Student: The target is an M48 family peptidase from Planctomycetota.

Target sequence: MRETIATWLGSFALDPVLRTHAVEVFTALPEPVRRDLMDDPAFVICDIAAGPDALAEVPVGLPQPGRGARSVALKRTLIRRPAAFVRWVIAHELAHAHLRNEGREPGEDPERAADALAAEWGYPRP

Starting nanobody: QVQLQESGGGLVQAGGSLRLSCAASGSIFIIFVADWDRQAPGKQRELVATIGVMAKTRYADSVKGRFTISRDNAKNTVYLQMNSLKPEDTAVYYCNALILLREGQLGRYWGQGTQVTVSS

Co-folded model of the target and the binder:
Amino acid sequence: MRETIATWLGSFALDPVLRTHAVEVFTALPEPVRRDLMDDPAFVICDIAAGPDALAEVPVGLPQPGRGARSVALKRTLIRRPAAFVRWVIAHELAHAHLRNEGREPGEDPERAADALAAEWGYPRP
Amino acid sequence: QVQLQESGGGLVQAGGSLRLSCAASGSIFIIFVADWDRQAPGKQRELVATIGVMAKTRYADSVKGRFTISRDNAKNTVYLQMNSLKPEDTAVYYCNALILLREGQLGRYWGQGTQVTVSS
């Protein structure tokens, strides 16, 4: 399972430090959530350059509920942050992606919903 | 700058086949996901097929078994093979792709569309 996750994550152009954290977070997910994201051909996780002109998130329109997961774009500067913070950021973004696949985003408070779900997975907001 | 160029649309008899191509050009590092959408007059745009990393695919129920999405990463090109075409497949077909540029920017890009007309 862990090796399958690591191989799959290797297809997305993640910095090795971020990939290591992503492997840990994906391994800790409930199996239905992990399957939802890994089996979705529209799911993407990658890192992007940080800077004045760098985008924190993908600058595309959000897919309609049920069409596919929200892409996760991580700033490369996260590699300098503590492991617990990086893993929370990853889990929080995966929560958004899963909620979109379930047709639950956009909701009334999508950030609070993502925080709550990530906390349920063992990654409470620091 | 990235451009997506569709080709291969046209007029075909029911039961026939067409192959659509979507060639991406520009400063491309990775095409992560590519979609074919279609829109018939007076109807909502419909996702037809998706291909992601490691060639994982998903199809709309209306085209399963008849359409095949594929990709050639060396050519930055995505294909839609459409077999057993029906008049209901008549639409403008749009390619779109989620692309990481060599400059490190991530974006979604759309082609202008290619008309497919299936006569009965």

Tutor: Every structure and outcome here is a computed prediction, not a measurement.

Student: Numbering sequentially along each chain, the first trial swaps the binder's arginine 58 to phenylalanine, glycine 104 to phenylalanine and arginine 108 to aspartate. What happens?

Tutor: Binding is predicted to weaken greatly, so the starting design remains the parent, our best so far. In CDR2, Arg58 forms a salt bridge with target Asp40 and rests against Pro41. Phenylalanine cannot pair with a charge, which may matter, but the variant has no reliable placement and no swap is isolated.

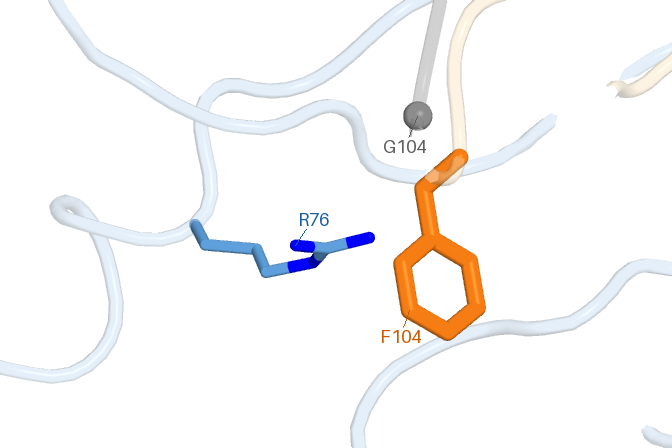
Glycine 104 to phenylalanine, overlaid on the parent's pose near target Arg76, with old side chain gray, new orange and target residues blue. Throughout, dashed lines are the polar contacts of just the one model drawn; the text goes by what most predictions agree on, which may be fewer bonds.

Student: What about threonine 50 to valine, methionine 54 to isoleucine and leucine 106 to methionine?

Tutor: Predicted binding weakens sharply, and the parent stays. The original residues fit against the target: Thr50 at Pro41, Met54 at Trp8 and Ser11, and Leu106 at Cys46. The replacements are all hydrophobic, so shape may matter, though their contacts cannot be modelled confidently.

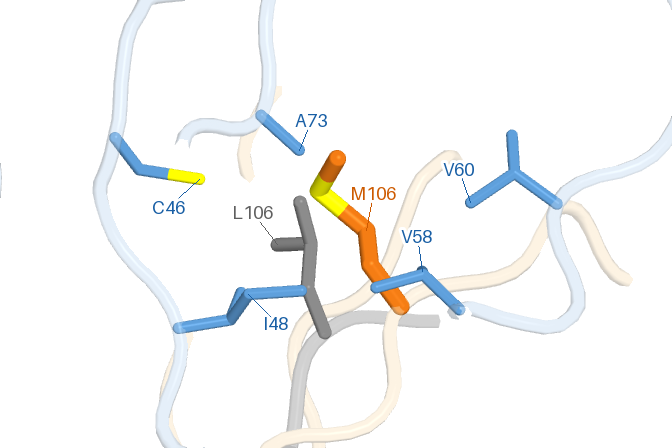
Leucine 106 to methionine, with target Cys46, Ile48, Val58, Val60 and Ala73.

Student: And isoleucine 30 to lysine with glutamine 105 to glutamate?

Tutor: This pair is predicted to strengthen binding, giving a new parent. In CDR1, Ile30 only grazes target Ala13, whereas Lys30 donates a hydrogen bond to the backbone of target Ser11. In CDR3, Gln105 has no lasting contact, while Glu105 lies against target Val58. Either swap could be responsible.

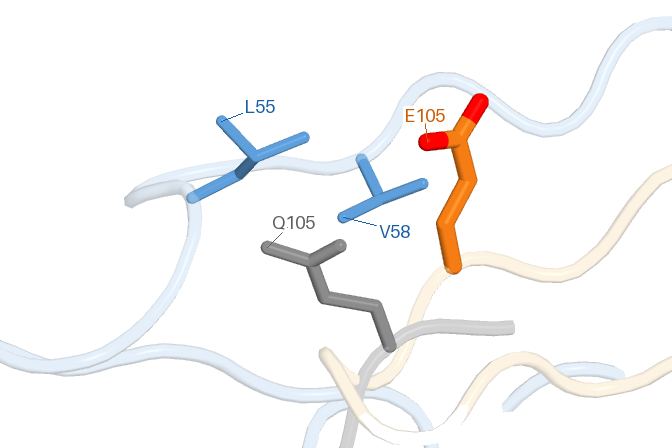
Glutamine 105 to glutamate, with target Leu55 and Val58.

Student: How does glycine 104 to phenylalanine fare alone?

Tutor: Predicted binding is essentially unchanged, so glycine stays. Gly104 brushes target Ile48 and Ala49, while Phe104 leans on target Arg76 and makes a backbone-to-backbone hydrogen bond with Ala49. Added contacts evidently need not bring a gain.

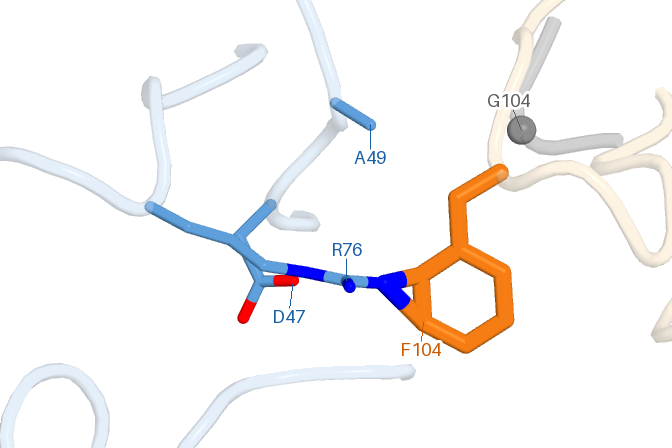
Glycine 104 to phenylalanine, with target Asp47, Ala49 and Arg76.

Student: What comes of glycine 52 to asparagine, glycine 104 to proline and arginine 108 to lysine?

Tutor: They are predicted to weaken binding greatly and are dropped. Gly52 lightly touches target Pro41, Gly104 skims target Ile48 and Ala49, and Arg108 has no steady partner. Replacing either glycine might crowd the site or restrict the backbone, but there is no trustworthy new structure to check.

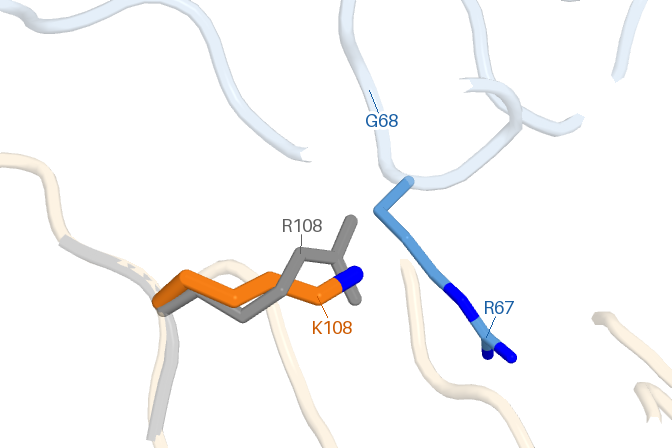
Arginine 108 to lysine, overlaid on the parent's pose near target Arg67 and Gly68.

Student: And leucine 98 to tyrosine?

Tutor: That alone is predicted to weaken binding severely, so leucine remains. Leu98, in CDR3, sits against target Val44, and with tyrosine no dependable arrangement emerges. This hydrophobic spot probably cannot accommodate a larger ring with a polar tip.

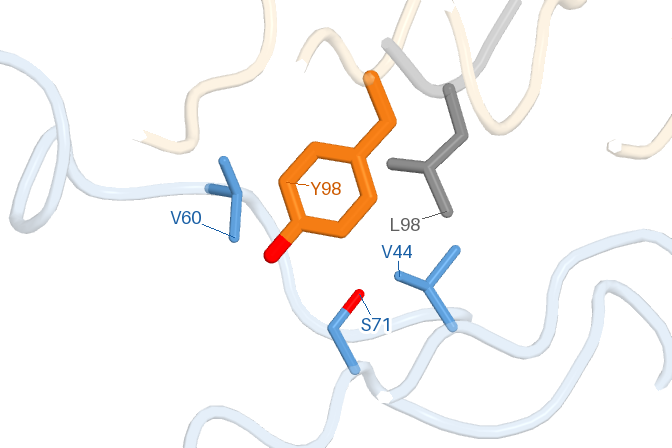
Leucine 98 to tyrosine, with target Val44, Val60 and Ser71.

Student: Next comes phenylalanine 32 to leucine with lysine 56 to arginine. What is the outcome?

Tutor: Binding is predicted to weaken, and neither swap is kept. Phe32, in CDR1, spans target Phe12, Ala13, Val44 and Cys46, but the smaller leucine reaches only Val44 and Cys46. Arg56 keeps lysine's contact with target Pro41, adding a salt bridge to Asp39 and hydrogen bonds to the Met38 and Asp39 backbone. Binder Thr50 also gains contact with target Ala42. Losing the ring's coverage plausibly outweighs these additions.

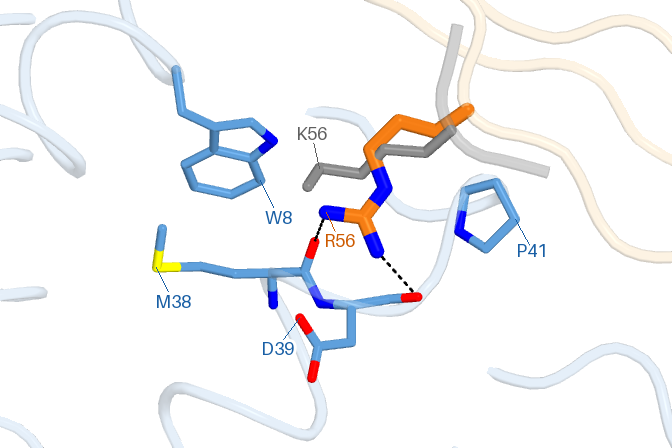
Lysine 56 to arginine, with target Trp8, Met38, Asp39 and Pro41.

Student: What does valine 53 to threonine do?

Tutor: It is predicted to strengthen binding and joins the parent. Val53, in CDR2, nestles against target Ser11 and Phe12. Threonine has a similar shape and keeps both contacts, while its hydroxyl allows a hydrogen bond to Ser11, a possible source of the gain in this parent.

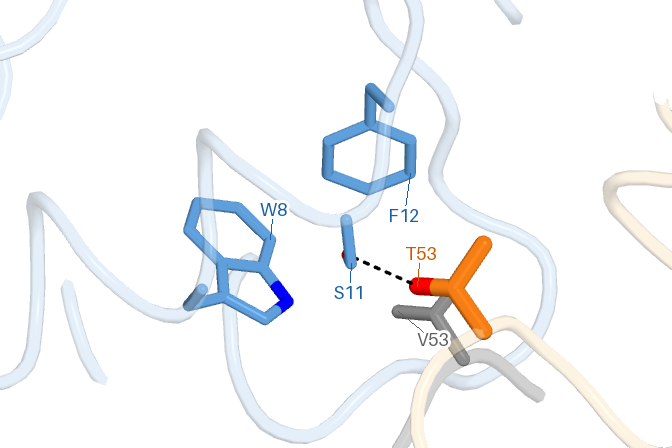
Valine 53 to threonine, with target Trp8, Ser11 and Phe12.

Student: How about phenylalanine 32 to asparagine, leucine 100 to valine and glutamate 103 to threonine?

Tutor: Together they are predicted to weaken binding greatly, and the parent stands. Leu100 only brushes target Ala13 and Glu103 has no regular partner, whereas Phe32 covers the target's hydrophobic patch around Phe12 and Val44. Small, polar asparagine seems a poor match there, though the new contacts are too uncertain to confirm it.

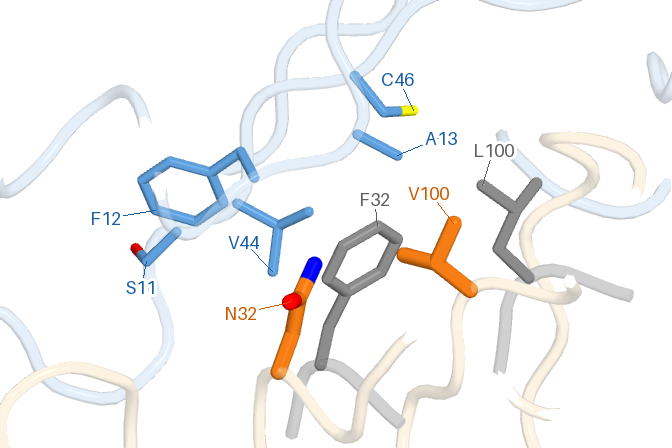
Phenylalanine 32 to asparagine and leucine 100 to valine, with target Ser11, Phe12, Ala13, Val44 and Cys46.

Student: And methionine 54 to glycine?

Tutor: Predicted binding weakens, so methionine stays. Glycine gives up the packing against target Trp8 and Ser11, and binder Thr53 loses its hydrogen bond to Ser11. The long side chain may both cover this target helix and steady its own neighbor.

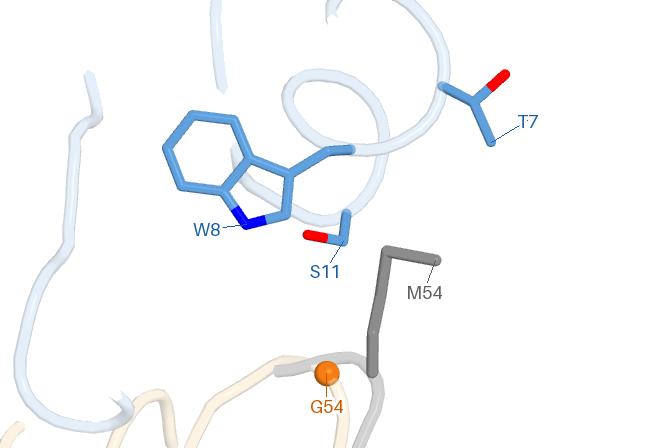
Methionine 54 to glycine, with target Thr7, Trp8 and Ser11.

Student: What follows from alanine 34 to tyrosine, glutamate 103 to serine and glycine 104 to tyrosine?

Tutor: Binding is predicted to strengthen, and all three enter the parent. Where glycine merely skims target Ile48 and Ala49, Tyr104 settles against both and forms a backbone-to-backbone hydrogen bond with Ala49. Ser103 newly grazes Ala49, and binder Thr50 gains contact with target Ala42, while position 34 has no steady contact before or after. Tyr104 looks important, but phenylalanine makes the same backbone bond without a gain, so the credit stays with the group.

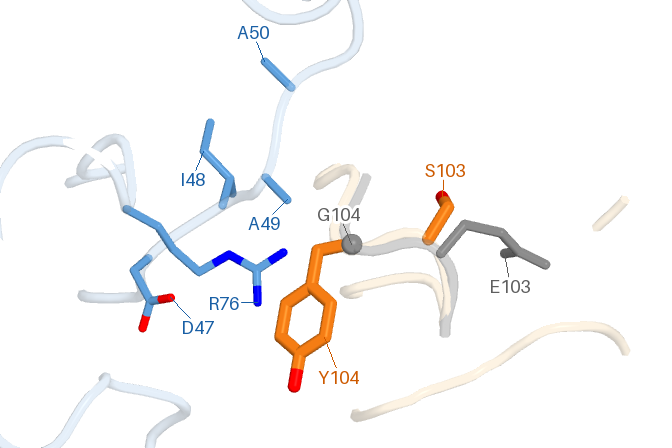
Glycine 104 to tyrosine and glutamate 103 to serine, with target Asp47, Ile48, Ala49, Ala50 and Arg76.

Student: And phenylalanine 32 to leucine with threonine 53 to valine?

Tutor: This pair is predicted to weaken binding sharply and is discarded. Leu32 holds only target Val44, giving up Phe12, Ala13 and Cys46. Val53 still meets target Phe12 but lacks the hydrogen bond to Ser11. Elsewhere, the binder's framework Asp37 loses its salt bridge with target Arg67, while binder Leu98 and Leu106 pick up target Val60 and Val58 respectively, suggesting that the interface shifts.

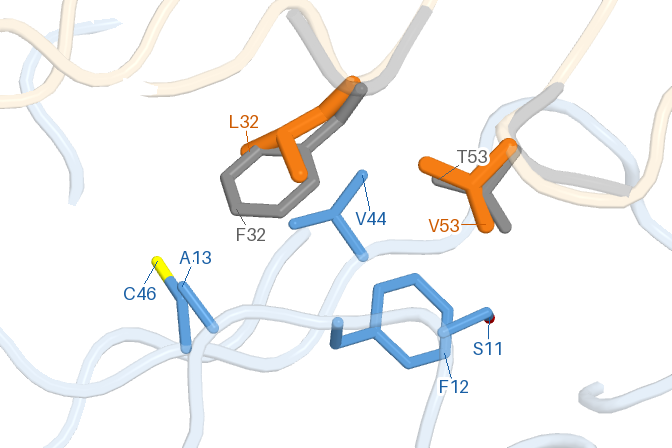
Phenylalanine 32 to leucine and threonine 53 to valine, with target Ser11, Phe12, Ala13, Val44 and Cys46.

Student: What about glycine 52 to valine?

Tutor: Predicted binding weakens greatly, so glycine is retained. Gly52 just touches target Pro41, and the valine variant cannot be placed reliably. There may be no room for a side chain, or CDR2 may need glycine's backbone freedom. Either would also fit the trial that puts asparagine here.

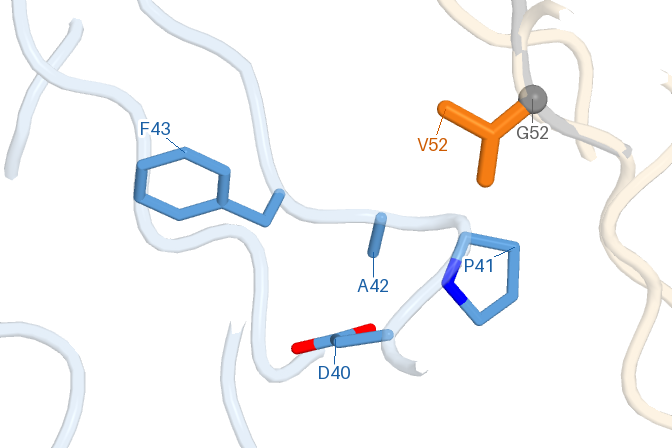
Glycine 52 to valine, overlaid on the parent's pose near target Asp40, Pro41, Ala42 and Phe43.

Student: How does threonine 53 to valine fare alone?

Tutor: Predicted binding holds about level, and threonine stays. Valine loses the hydrogen bond to target Ser11 but rests against both Ser11 and Phe12, so the hydroxyl's benefit seems to depend on the rest of the binder. This also points to Leu32, alone or in combination, as the likely cause of the large loss when the two swaps are paired.

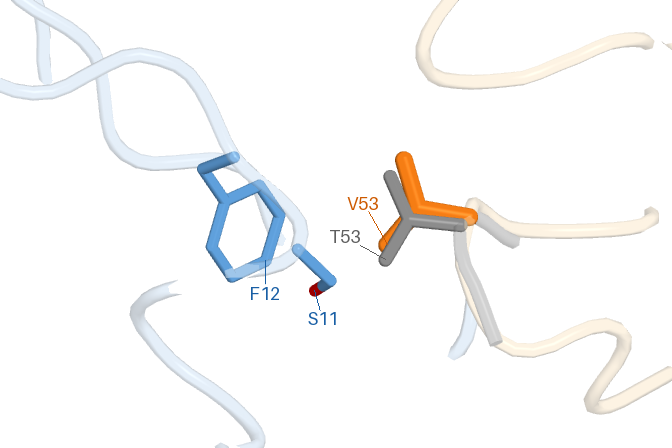
Threonine 53 to valine, with target Ser11 and Phe12.

Student: And aspartate 35 to isoleucine with tyrosine 104 to isoleucine?

Tutor: They are predicted to weaken binding severely, and neither is kept. Asp35 lightly touches target Arg67, and Tyr104 lies on target Ile48 and Ala49 with its backbone hydrogen bond. Neither isoleucine keeps a lasting contact. Losing that CDR3 anchor is a plausible cause, though position 35 may contribute.

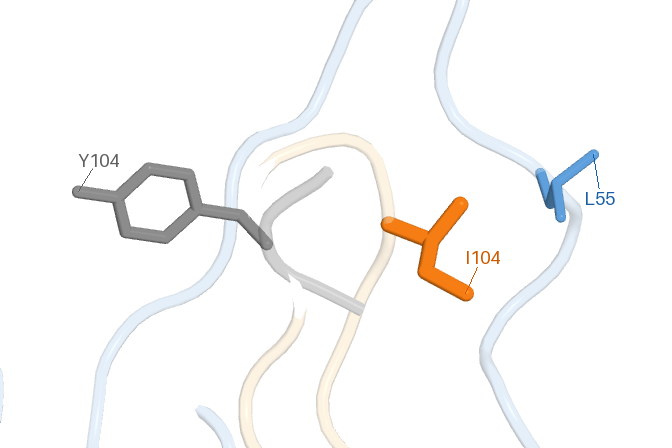
Tyrosine 104 to isoleucine, with the parent overlaid on the variant's pose near target Leu55.

Student: Which design is best overall?

Tutor: The one carrying Lys30, Tyr34, Thr53, Ser103, Tyr104 and Glu105. It is predicted to bind far more strongly than the start, with a confidently modelled interface.

Final nanobody: QVQLQESGGGLVQAGGSLRLSCAASGSIFKIFVYDWDRQAPGKQRELVATIGTMAKTRYADSVKGRFTISRDNAKNTVYLQMNSLKPEDTAVYYCNALILLRSYELGRYWGQGTQVTVSS

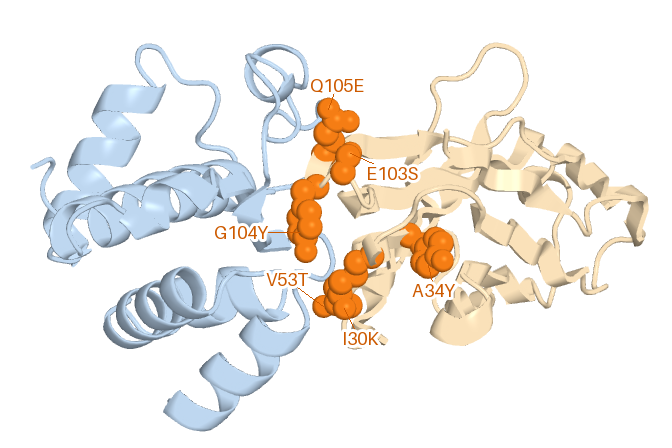
The final complex, with target pale blue, binder pale orange and side chains that differ from the start as orange spheres.

Student: So what does this target want from a binder?

Tutor: The predictions favor a well-fitted hydrophobic center: an aromatic ring at binder position 32 across target Phe12, Ala13, Val44 and Cys46, leucine at 98 against target Val44, and a long methionine at 54 on target Trp8 and Ser11. They also favor glycine at 52.

Grouped swaps lend less direct support to Tyr104 on target Ile48 and Ala49, Leu106 on target Cys46 and Val60, Lys30 bonding to the target's Ser11 backbone, and Arg58 pairing with target Asp40. Threonine at 53 helps in one parent and matters little in another.

The predictions argue against shrinking 32, stripping the side chain from 54, enlarging 52 or 98, and trading central packing for extra polar contacts.